Substitutions in a minibinder against IraP

The target was the anti-adapter protein IraP from Enterobacteriaceae.

Target sequence: MRALLAELVNTIAEQHESEKELIIQAEALNIVVTAILMRLDDNVRAQLKNEINEAFAVQHSGVSSHAAETRMLQGAVEEMFVFQTGRHQKK

Starting binder sequence: SRRHRRIKRLVRQIINLIKRLLAVIVSDLSNEEKVEIFKGLLDEAKALDAVASELGDKSALDVASVLVNLIKIAIKNLKADVRRERRRRGHQ

Computed backbone of the complex, before any changes:
Amino acid sequence: MRALLAELVNTIAEQHESEKELIIQAEALNIVVTAILMRLDDNVRAQLKNEINEAFAVQHSGVSSHAAETRMLQGAVEEMFVFQTGRHQKK
Amino acid sequence: SRRHRRIKRLVRQIINLIKRLLAVIVSDLSNEEKVEIFKGLLDEAKALDAVASELGDKSALDVASVLVNLIKIAIKNLKADVRRERRRRGHQ
């Protein structure tokens, strides 16, 4: 009984650590990707956005059993293209 | 805990793939060079998609599947650019 309980506690703790690592890596990726997107030529950035939108369109046409989750992912990606314009910087 | 470690490794591999994809996108490599690198990244993305499917992690599966689609589309568009470049130079 005590050995099983200790294993369950360790499993829960490992889940929390894994979630923290994922969040940190996602935040780091978001920072770097945003910086890259802001430095791209407008034409290159627009083409990348169009290709991403097309990839999601293919995803939606394939399997729709989790379409709501896929739309949430698409929304999160679209937010990465929303940043302050050009040379305008706020601090 | 073994399944959690596999999912954690999968997520790290997906993030690494995204970073490498972005590095190629922003590079000064020729479109021909980009196509060859993207073909390798496509194979990696398909492998990660299969692992995500095996593990049953829907979030990782969604990301891996979208990456497969994105890389396929990028290759298609890059190949079209290569063909246009060859016509301008007189190559077929």

All structures and binding outcomes here were predicted by computation, and none was measured.

Variant 1. Changing valine 66 to phenylalanine, in binder helix 3, improved the modelled interface. The starting design could not be placed reliably on the target, whereas Phe66 lay against target Ile52, Ala55 and Phe56 and made a backbone hydrogen bond to Gln59. The larger aromatic side chain probably anchored the binder on this hydrophobic patch. This variant became the parent sequence.

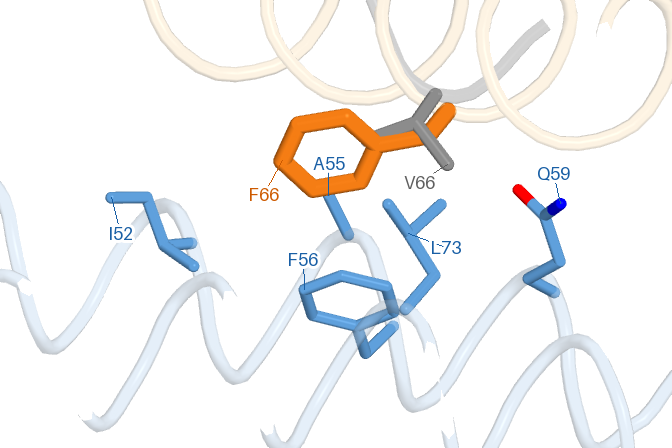
Binder valine 66 to phenylalanine, with the old side chain in gray, the new one in orange, and target Ile52, Ala55, Phe56, Gln59 and Leu73 in blue. Only one of the repeated predictions is pictured each time, with dashes for its possible hydrogen bonds; the text goes by what most predictions agree on, which may be fewer bonds.

Variant 2. Isoleucine 25 to phenylalanine, in helix 1, left predicted binding about the same. Ile25 had grazed target Leu48, while Phe25 rested on target Leu40. Binder Val26 gained contact with target Ile36, but binder Asp62 lost its hydrogen bonds to target Gln59 and Thr70. These changes may have offset each other, and the parent sequence was retained.

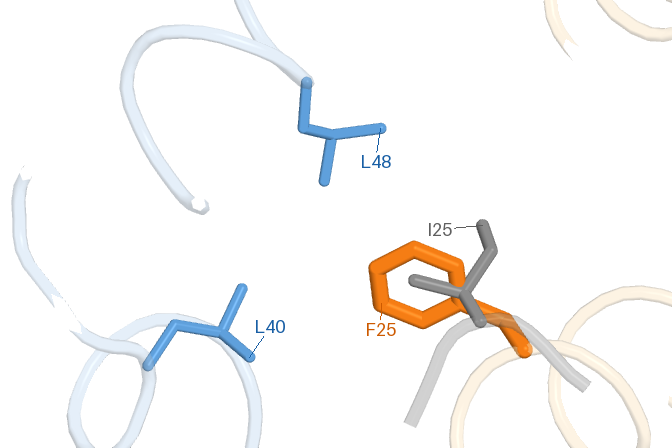
Binder isoleucine 25 to phenylalanine, with target Leu40 and Leu48.

Variant 3. With asparagine 69 to tyrosine, in helix 3, the modelled interface deteriorated sharply. Asn69 had sat against target Ala55 and Val58 and hydrogen bonded to Gln59. The variant had no dependable binding arrangement and was dropped. A bulky ring presumably could not reproduce the fit of the compact amide.

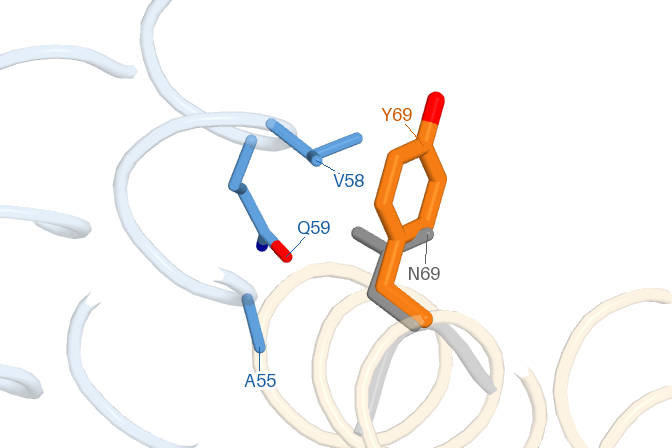
Binder asparagine 69 to tyrosine, overlaid on the parent's pose, with target Ala55, Val58 and Gln59.

Variant 4. Serine 65 to asparagine, in helix 3, made no appreciable difference to the modelled interface. Either polar side chain only brushed target Gln59. Binder Asn69 lost its hydrogen bond to that glutamine, suggesting that the bond was not essential by itself. The substitution was not kept.

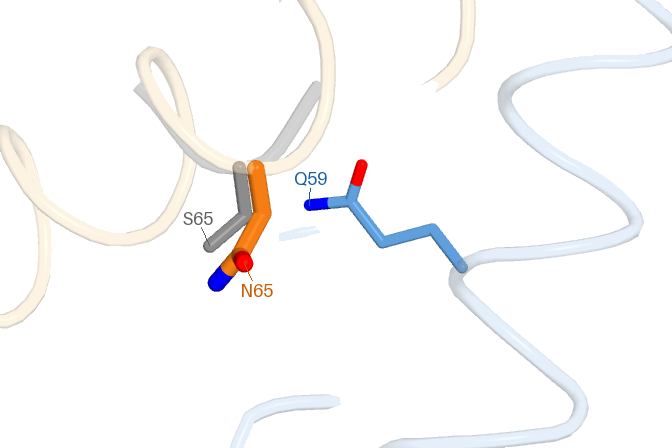
Binder serine 65 to asparagine, with target Gln59.

Variant 5. Valine 63 to arginine, in helix 3, was expected to give a far weaker binder. Val63 had made hydrophobic contact with target Leu73, and with arginine the binder's position became uncertain. A long, charged side chain was probably ill suited to that nonpolar contact. The parent sequence stood.

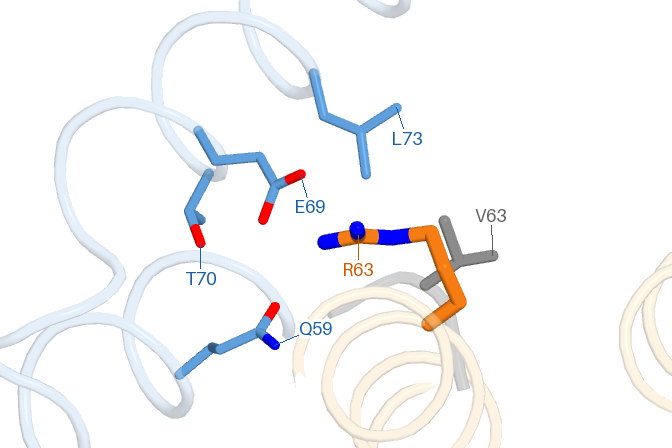
Binder valine 63 to arginine, with target Gln59, Glu69, Thr70 and Leu73.

Variant 6. Asparagine 69 to serine, in helix 3, caused a large deterioration in the modelled interface and was set aside. No convincing complex emerged. Serine is polar but shorter, and may have been unable to span target Ala55, Val58 and Gln59 as asparagine had. Excess bulk alone therefore could not explain this position's sensitivity.

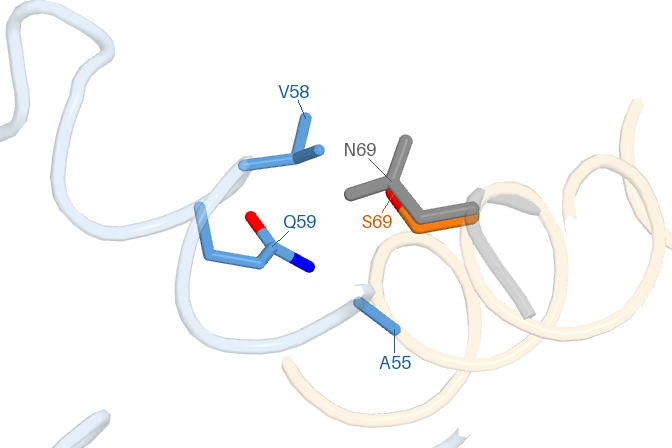
Binder asparagine 69 to serine, with target Ala55, Val58 and Gln59.

Variant 7. Asparagine 69 to tryptophan gave a much weaker predicted binder. The amide's contacts with target Ala55, Val58 and Gln59 gave way to an unreliable placement, and the parent sequence was kept. Taken with tyrosine and serine, this suggested that the site favored asparagine's particular combination of size, shape and polarity.

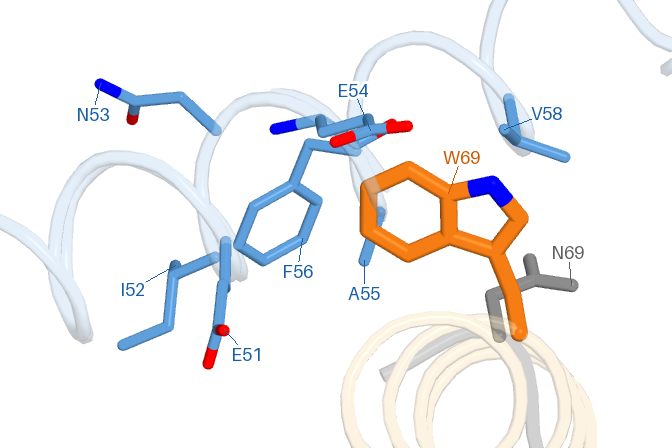
Binder asparagine 69 to tryptophan, overlaid on the parent's pose, with target Glu51 through Phe56 and Val58.

Variant 8. After arginine 12 to lysine, in helix 1, expected binding was essentially unchanged. Arg12 had hydrogen bonded to target Ser18, formed a salt bridge with Glu21 and leaned on target Leu22, whereas Lys12 merely skimmed target Gln25. Although they looked favorable, the arginine's contacts apparently contributed little. Arg12 stayed in the parent sequence.

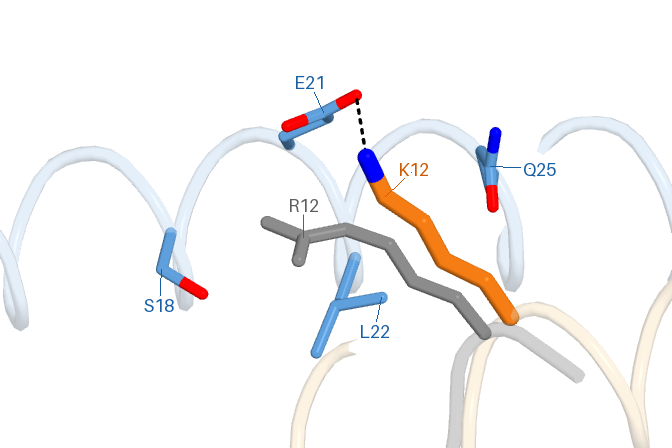
Binder arginine 12 to lysine, with target Ser18, Glu21, Leu22 and Gln25.

Variant 9. On changing isoleucine 73 to glutamate, in helix 3, the modelled interface deteriorated severely. Ile73 had lain across target Glu51, Glu54 and Ala55, and the variant could not be positioned with confidence. The likely cost was lost nonpolar packing together with a negative charge beside the target's glutamates. The substitution was discarded.

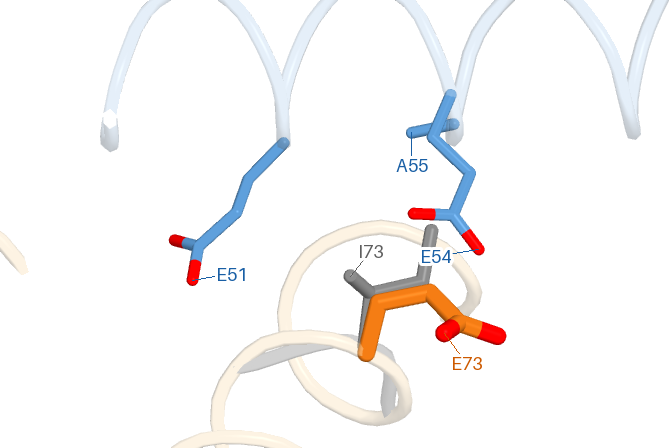
Binder isoleucine 73 to glutamate, overlaid on the parent's pose, with target Glu51, Glu54 and Ala55.

Variant 10. Aspartate 62 to alanine, in helix 3, greatly improved the modelled interface. Asp62 had pressed against target Thr70 and hydrogen bonded to it and to Gln59. Ala62 kept only the backbone hydrogen bond to Gln59 and settled against target Glu69. Binder Leu61 also gained contact with target His66, and binder Phe66 with target Leu73. Removing a carboxylate near Glu69 may have eased repulsion and the cost of burying a charge, outweighing the lost bonds. This variant became the parent sequence.

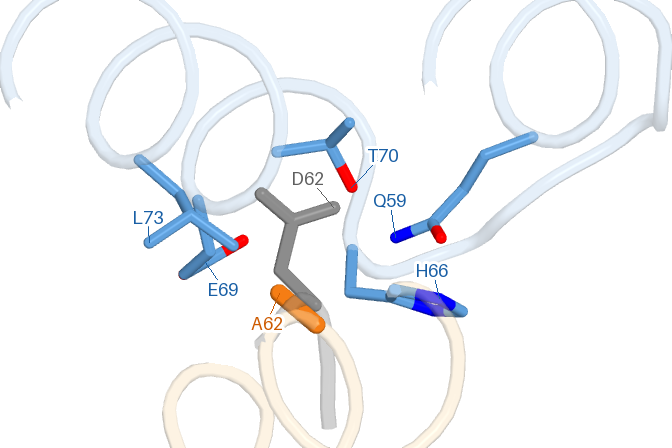
Binder aspartate 62 to alanine, with target Gln59, His66, Glu69, Thr70 and Leu73.

Variant 11. Leucine 22 to tryptophan, in binder helix 1, was expected to bind about as well as the parent sequence. The leucine had scarcely reached target Val33, while Trp22 spread over target Val33, Ile36, Leu37 and Leu48. The contacts did not explain why this broader hydrophobic coverage brought no gain. Tryptophan was not carried forward.

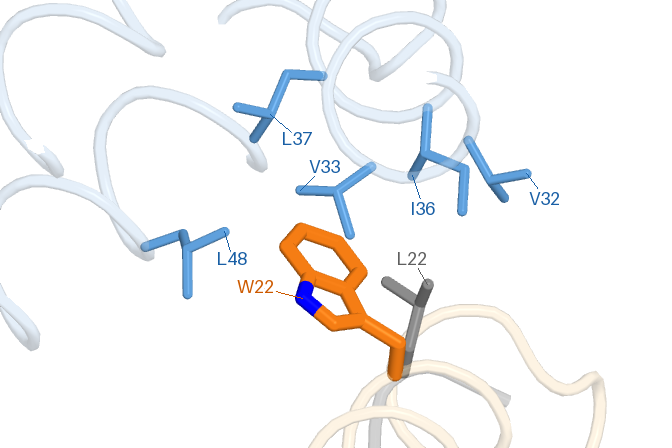
Binder leucine 22 to tryptophan, with target Val32, Val33, Ile36, Leu37 and Leu48.

Variant 12. With leucine 70 to valine, in helix 3, the modelled interface held roughly level. Val70 kept the leucine's contacts with target Ile52 and Ala55 but lost Glu51, while binder Lys19 came against target Leu29. A smaller hydrophobic side chain seemed sufficient here, though the parent sequence retained leucine.

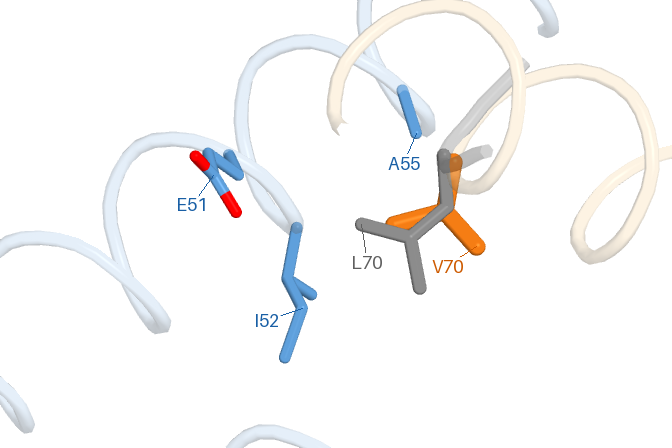
Binder leucine 70 to valine, with target Glu51, Ile52 and Ala55.

Variant 13. Histidine 4 to asparagine, early in helix 1, had little effect on predicted binding and was not adopted. His4 had made only glancing contact with target Gln15, and Asn4 had no persistent partner, consistent with a peripheral position. Binder Lys19 again met target Leu29 without evident benefit.

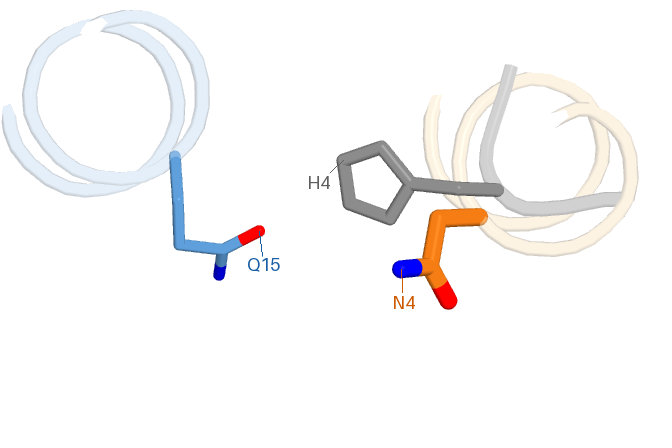
Binder histidine 4 to asparagine, with target Gln15.

Variant 14. Leucine 70 to arginine, in helix 3, was expected to make a much weaker binder. Leu70 had rested on target Glu51, Ile52 and Ala55, whereas the variant lacked a credible bound arrangement and was dropped. Since valine had been tolerated, the position probably needed a nonpolar side chain of modest size, even with an acidic target residue nearby.

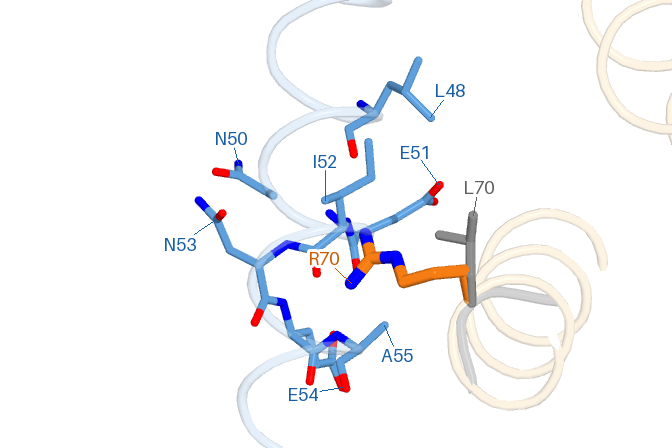
Binder leucine 70 to arginine, overlaid on the parent's pose, with target Leu48 and Asn50 through Ala55.

Variant 15. Serine 59 to tyrosine, in helix 3, produced neither a clearly stronger nor a clearly weaker predicted binder. Ser59 had lightly touched target Glu69, and Tyr59 lay against both Glu69 and Met72. The added contact may have been too exposed to matter. The parent sequence was unchanged.

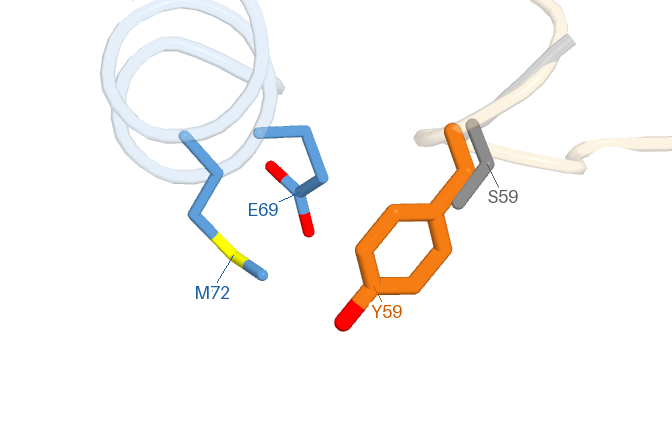
Binder serine 59 to tyrosine, with target Glu69 and Met72.

Variant 16. Leucine 22 to valine, in binder helix 1, improved the modelled interface and was kept. Val22 nestled against target Val33, which the leucine had only grazed. Tryptophan had also reached Val33 without a gain, so that contact alone did not explain the result. The compact valine may have let the helices fit together more comfortably.

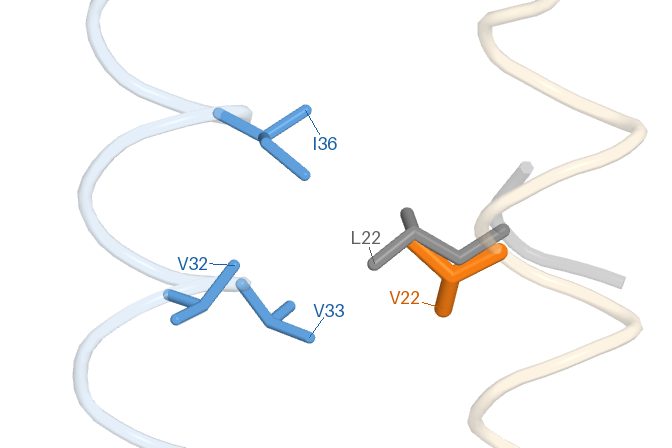
Binder leucine 22 to valine, with target Val32, Val33 and Ile36.

The best design overall was variant 16, which combined valine 66 to phenylalanine, aspartate 62 to alanine and leucine 22 to valine. Its interface was predicted with confidence, and it was expected to be a far stronger binder than the starting design.

Final binder sequence: SRRHRRIKRLVRQIINLIKRLVAVIVSDLSNEEKVEIFKGLLDEAKALDAVASELGDKSALAVASFLVNLIKIAIKNLKADVRRERRRRGHQ

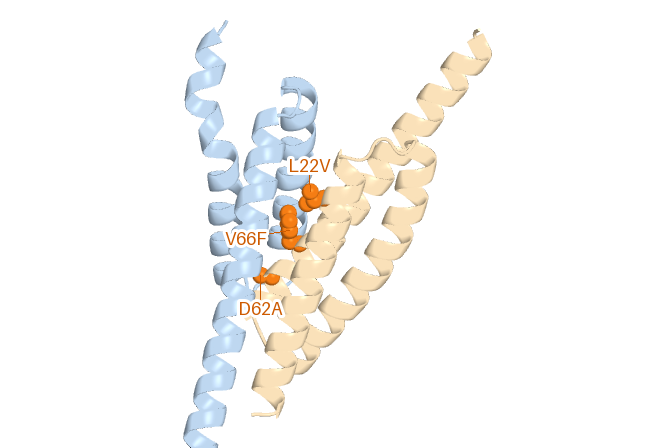
The final complex, with the target in pale blue, the binder in pale orange and the side chains that differ from the start as orange spheres.

The predictions favored an interface carried mainly by binder helix 3. They preferred an aromatic Phe66 on target Ile52, Ala55, Phe56 and Leu73, and a small, uncharged Ala62 beside target Glu69. Hydrophobic side chains suited binder positions 63, 70 and 73, with either leucine or valine serving at 70. At binder position 69, facing target Ala55, Val58 and Gln59, asparagine fared far better than the smaller or aromatic replacements tried. On helix 1, a compact Val22 against target Val33 was preferred.

The choices to avoid, by these predictions, were arginine at binder positions 63 and 70, and acidic residues at 62 and 73, where target glutamates lay close by. Aromatic side chains at binder positions 22, 25 and 59 added contact without improving expected binding.